Biochemist: The target is a bacterial PemK/MazF family toxin from a type II toxin-antitoxin system, and the binder is a nanobody.

Target sequence: MGVRPAFPATAGKKEMKRGNVVWVNLTDTFPPEMGKMRPGIIISNTDHNGILETVVIIPLSSRAPEIWPLRVRIAVGTKKPSFAIIPGLRQVSKARLHEVIGIASEETTESLFAAATAYLSD

Starting nanobody: EVQLVESGGGLVQPGGSLTLSCAASGFTFSIPRMAWYRQAPGKKRELVAGINFVGNTNYMDSVKGRFTISRDNAKNSVYLQMNSLRAEDTAVYYCAAIAYDIDDPDKREDYWGQGTLVTVSS

Here is the predicted structure of the unmutated complex.
């Protein structure tokens, strides 16, 4: 019988970098907002993440069809395929952030930025 | 096809040092957490040290200050530097890789190596 690690509490400073994929607590949202504890990728600037009490994330889902720019496939930290849900881009308190489970490549992070920009532009 | 291969075990005198290595292969995703466990004869397997993808570590109390876990994400490798070894450190040491289920943070899958024997004896 091995000792299972407890689910970590609030994320530390190393866990606030742009491109980090972290567990995010979204259990208190209103439908149809994305809820539950789910992975999210930090897309906000690393230096500003260190200064502000919040970060900007894009939540991930295992159940969305890939459609650029709305949903972008991500391979991080889990054995199932996952998709960044661009319309779910949002501010979250650092208190919602938990353990880092992976880091998206620079190329993937820039692709997500491009998709978010496309979604936010006319 | 996932494989974890430990090396570096052996016979050492009390007060001596060893470095254990573990190379992971066959993973199609970033490994969020790697760990070393040990099992002495007649005892339960116990967590020795863990490290997440960004280098946050945890240690069992009896090894703090003597053992250092580290990882090389580019090589998918984890290491355990063991200093000031004692007779009670004698055990088979197992490398573990831990992956999460994107849909449930309380579910995880553990992958294990074959183990490497460390014997601390005069």
């Amino acid at each position: 019988m091995g000792v299972r690690p407890a689910f970590p509490a609030t994320a530390g400073k190393k866990e606030m970098k742009r491109g980090n994929v972290v567990w995010v607590n979204l259990t208190d949202t209103f439908p149809p907002e994305m809820g539950k504890m789910r992975p999210g990728i930090i897309i906000s600037n690393t230096d500003h993440n260190g200064i502000l009490e919040t970060v900007v994330i894009i939540p991930l889902s295992s159940r969305a069809p890939e459609i650029w720019p709305l949903r972008v496939r991500i391979a991080v930290g889990t054995k199932k395929p996952s998709f960044a849900i661009i319309p779910g881009l949002r501010q979250v308190s650092k208190a919602r952030l938990h353990e880092v489970i992976g880091i998206a490549s620079e190329e993937t992070t820039e692709s997500l930025f491009a998709a978010a920009t496309a979604y936010l532009s006319d | 096809e996932v494989q974890l291969v430990e090396s570096g075990g052996g016979l050492v005198q009390p007060g001596g040092s060893l470095t254990l290595s573990c190379a992971a292969s066959g993973f199609t995703f970033s490994i969020p957490r790697m760990a070393w466990y040990r099992q002495a004869p007649g005892k339960k397997r116990e967590l020795v040290a863990g490290i997440n993808f960004v280098g946050n570590t945890n240690y069992m109390d009896s090894v703090k200050g003597r053992f250092t876990i580290s990882r090389d994400n580019a090589k998918n490798s984890v290491y355990l530097q063991m200093n000031s070894l004692r007779a009670e450190d004698t055990a088979v040491y197992y490398c573990a890789a831990i992956a999460y289920d994107i849909d449930d943070p309380d579910k995880r899958e553990d992958y294990w190596g074959q183990g490497t024997l460390v014997t601390v004896s005069s």

Where is the site?

Structural biologist: It spans several strands, nearby loops and the toxin's N-terminal stretch. Numbering is sequential along each chain, with no antibody scheme. All structures and outcomes here are computed predictions, plausible but untested by experiment.

Biochemist: Each design edits the best nanobody so far, the template. Its R33 in CDR1 forms a salt bridge with target E99, and its I102 in CDR3 touches target P39, L60, S82 and their neighbours. Is the binder improved by R33G with I102L?

Structural biologist: It appears not; predicted binding worsens sharply. No reliable complex emerges, so the contacts cannot tell us which edit is responsible.

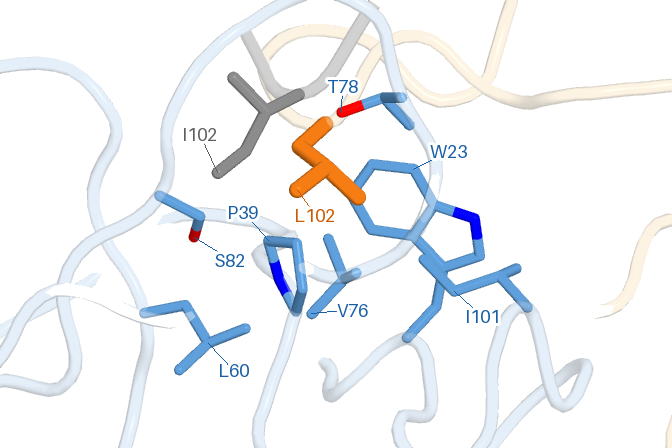
I102L near target P39, L60 and S82, with the old side chain gray, the new one orange and target residues blue. Each close-up shows one of several predicted models, with close polar atoms joined by dashes; only those that persist from model to model count as bonds in the text.

Biochemist: In CDR3, R108 touches target P5 and the likewise positive R4. Does R108D improve binding, or is it a liability?

Structural biologist: It improves predicted binding and gives a new template. D108 forms a salt bridge with target R4, probably turning repulsion into attraction.

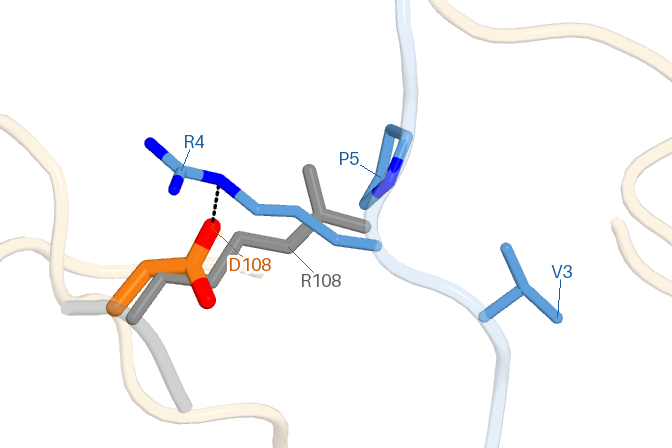
R108D beside target V3, R4 and P5.

Biochemist: N52 in CDR2 contacts target F7, while P105 in CDR3 rests against target W23 and M37. What follows from N52T with P105I?

Structural biologist: Decline, and a large predicted one. The binder's placement becomes uncertain. Proline may help shape CDR3, but either edit could be responsible.

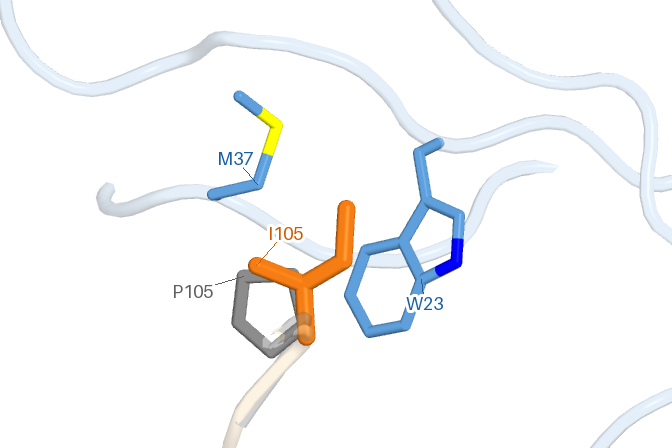
P105I beside target W23 and M37.

Biochemist: The binder's R33 meets target F7 and E99, and its Y100 in CDR3 meets target W23, G77, E99 and I101. What does R33L with Y100N do to affinity?

Structural biologist: It is expected to fall steeply, with no dependable pose. Asparagine probably cannot cover the surface that tyrosine's ring does, though the effect of R33L is mixed in.

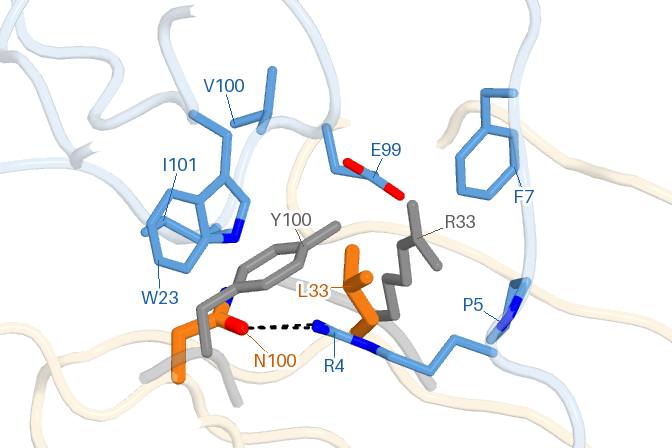
Y100N and R33L among target F7, W23, E99 and I101.

Biochemist: Is the binder improved by R33I alone, replacing that same partner of target F7 and E99?

Structural biologist: It appears not; predicted binding hardly changes, and the template stays. I33 lies against target R4, P5 and F7, so nonpolar contact may offset the missing salt bridge.

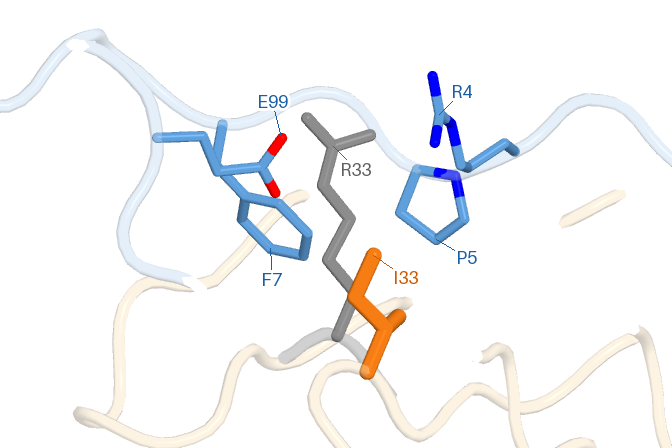
R33I near target R4, P5, F7 and E99.

Biochemist: In CDR3, D108 pairs with target R4, and Y111 just grazes target K79. Do D108W and Y111E together help or hurt?

Structural biologist: They help predicted binding, and both enter the template. W108 lies against target R4, which gains a salt bridge to binder D110, while E111 pairs with target K79. Aromatic contact and complementary charge could both contribute.

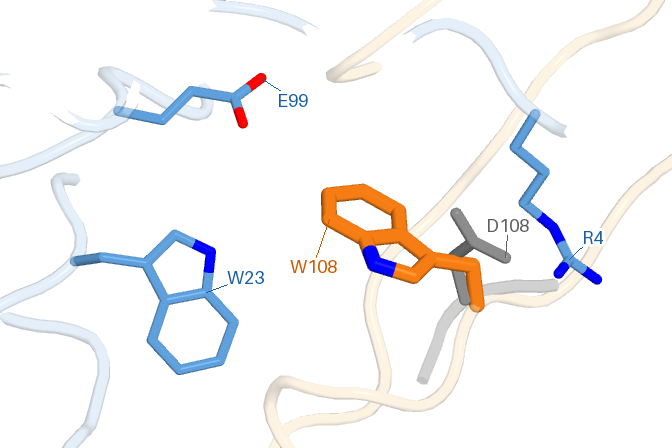
D108W near target R4, W23 and E99.

Biochemist: S30 in CDR1 hydrogen-bonds to the target backbone at G77 and I103, and binder P105 touches target W23 and M37. Sum up S30V with P105M.

Structural biologist: Decline, as modelled. V30 only brushes target G77, M105 keeps proline's partners, and binder E111 loses packing against target K79. Losing serine's hydrogen bonds is a plausible cause, though not an isolated one.

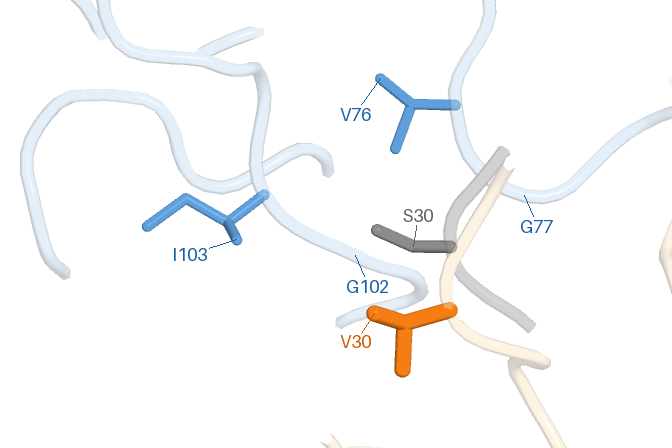
S30V near target V76, G77, G102 and I103.

Biochemist: F29 in CDR1 lies along target A75 through K79, and F53 in CDR2 along target V100 through I103. What does F29N with F53H do to affinity?

Structural biologist: It lowers predicted affinity greatly, leaving no convincing arrangement. Both replacements are more polar and may cover these stretches poorly.

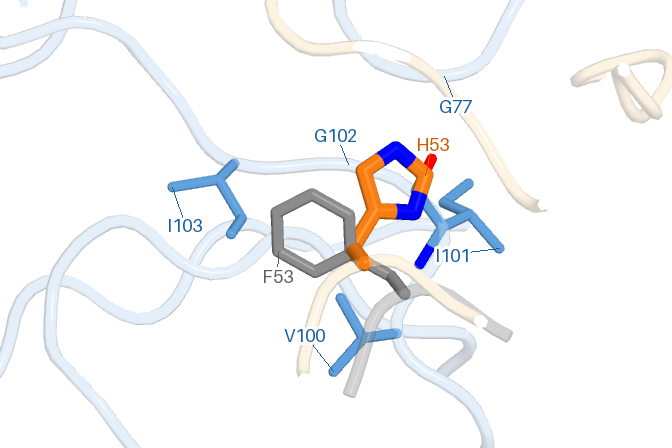
F53H beside target G77 and V100 through I103.

Biochemist: Binder Y100 touches target W23 and I101 and hydrogen-bonds to G77 and T78. Binder D103 hydrogen-bonds to target S62 and pairs with K80. Is Y100I with D103T an improvement?

Structural biologist: It appears not; computed binding is far worse, and the pose is unresolved. An aromatic ring and a negative charge disappear together, and either might matter.

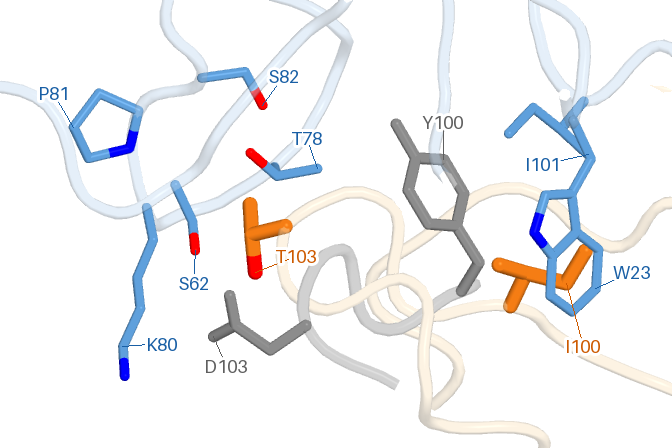
Y100I and D103T among target W23, S62, K80 and I101.

Biochemist: Binder I102 contacts target P39, L60 through S62, K80 and S82, while binder E111 pairs with target K79. Is I102N with E111Y a benefit or a liability?

Structural biologist: A predicted benefit, and this becomes the template. N102 touches only target K80, and the restored Y111 scarcely reaches target K79, so local contacts don't explain the gain. New hydrogen bonds from binder S30 to the target backbone at G77 and I101 may contribute.

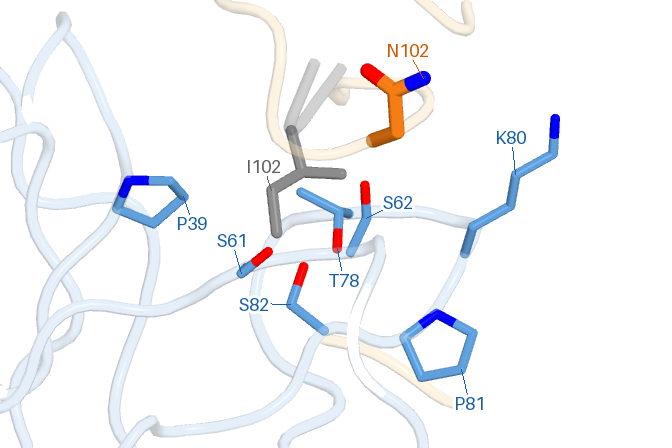
I102N near target P39, S62, K80 and S82.

Biochemist: In CDR3, D101 holds target K80 by a salt bridge and a backbone hydrogen bond, and E109 pairs with target K79. A verdict on D101S with E109N?

Structural biologist: Decline, predicted to be severe. No trustworthy complex results. Removing both acids probably leaves the adjacent target lysines short of partners.

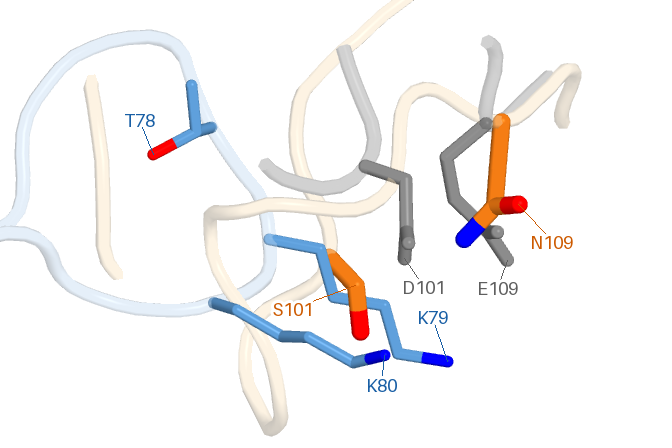
D101S and E109N laid onto the earlier design's pose, beside target T78, K79 and K80.

Biochemist: Binder N52 touches target F7. What does N52Y do to affinity?

Structural biologist: It lowers modelled affinity. Y52 keeps target F7, reaches E99 and hydrogen-bonds to the P8 backbone, but binder S30 loses its bonds to target G77 and I101. The larger ring may shift the binder at CDR1's expense.

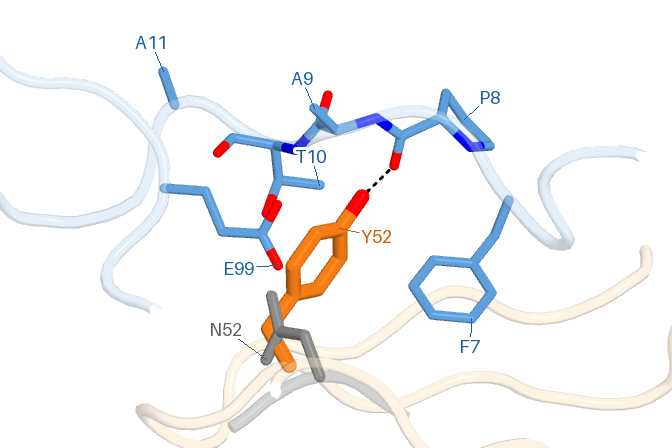
N52Y near target F7, P8 and E99.

Biochemist: Binder R33 now hydrogen-bonds to the target's P5 backbone, besides meeting F7 and E99. Is the binder improved by R33F?

Structural biologist: It appears not; predicted binding is much worse. F33 touches target P5 and F7, but the E99 salt bridge goes, as does the one between binder D110 and target R4. Since isoleucine is tolerated on an earlier template, the rigid ring seems a likelier problem than lost charge alone.

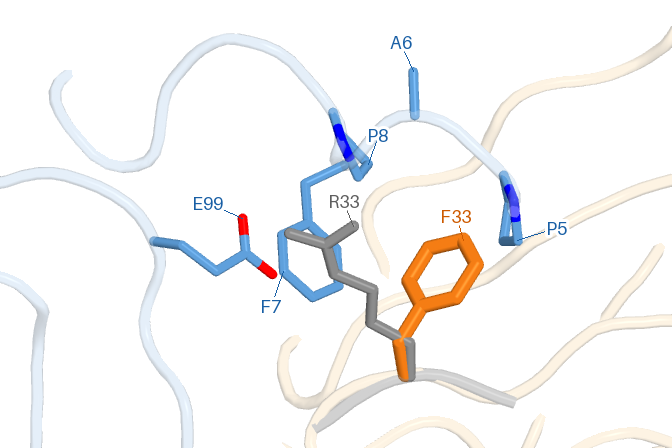
R33F among target P5, F7 and E99.

Biochemist: P32 in CDR1 sits against target G77 and I101, and binder D101 pairs with target K80. Does P32F with D101E help or hurt?

Structural biologist: It hurts badly in the prediction, and the binder finds no clear placement. Phenylalanine may crowd the site, or the longer glutamate may misplace its charge.

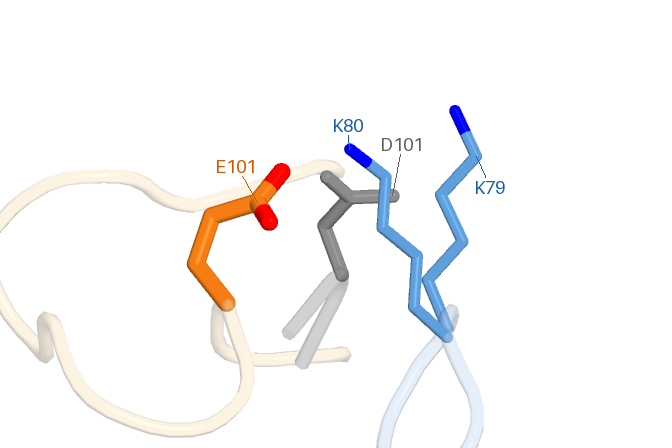
D101E beside target K79 and K80.

Biochemist: In CDR2, F53 covers target V100 through I103, while N58 touches target F7 and hydrogen-bonds to the A6 backbone. Describe F53L with N58Y.

Structural biologist: Decline, by prediction. L53 no longer reaches target V100, and Y58 keeps target F7 but loses the hydrogen bond. Either loss could account for it.

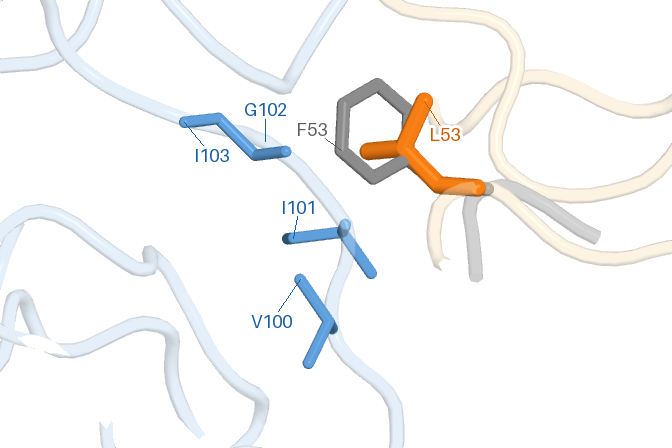
F53L beside target V100 through I103.

Biochemist: Binder D101 pairs with target K80, and binder D110 touches target M1 and pairs with R4. What does D101S with D110M do to affinity?

Structural biologist: Nothing meaningful; predicted affinity holds steady, and the template stays. Both salt bridges go, but S101 keeps the backbone bond to target K80, and M110 lies against target R4. This suggests that the drop with D101S and E109N comes from losing E109, alone or together with D101.

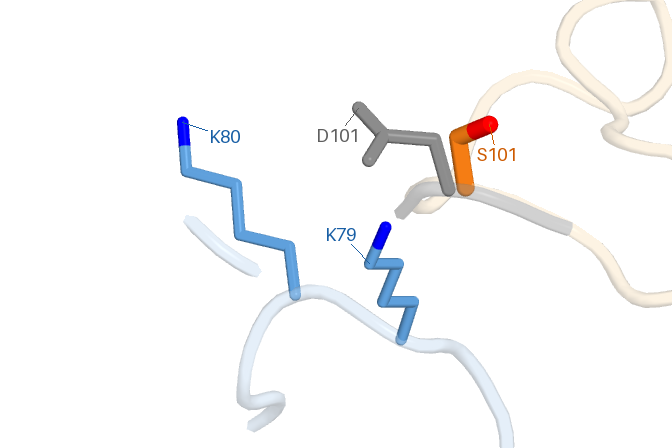
D101S beside target K79 and K80.

Biochemist: Which design ranks best overall?

Structural biologist: The template that follows I102N with E111Y. It differs from the start only by I102N and R108W, yet its predicted binding is far better, with a confidently modelled interface.

Final sequence: EVQLVESGGGLVQPGGSLTLSCAASGFTFSIPRMAWYRQAPGKKRELVAGINFVGNTNYMDSVKGRFTISRDNAKNSVYLQMNSLRAEDTAVYYCAAIAYDNDDPDKWEDYWGQGTLVTVSS

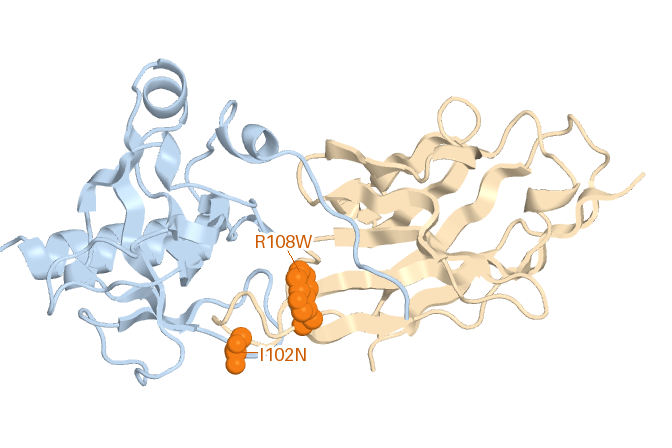
The whole final complex, with the target pale blue, the binder pale orange and side chains that differ from the start as orange spheres.

Biochemist: What does this target want from a binder?

Structural biologist: The predictions favor aspartate or tryptophan over arginine at binder position 108, beside target R4, and an acid at 109 facing target K79. The binder's acids at 101 and 110 appear replaceable, and 102 need not be hydrophobic.

They also favor keeping the binder's aromatic residues: F29 against target T78 and K79, F53 along target V100 through I103, and Y100 against target W23 and I101. Around these, the binder's S30, N58 and D103 supply hydrogen bonds from small polar side chains, and its P32 and P105 make compact contacts. That evidence comes from paired edits, so individual contributions remain uncertain.

Binder position 33 appears to accept arginine or isoleucine. The clearest things to avoid, by prediction, are phenylalanine there, tyrosine at 52, and removing both acids that face target K79 and K80.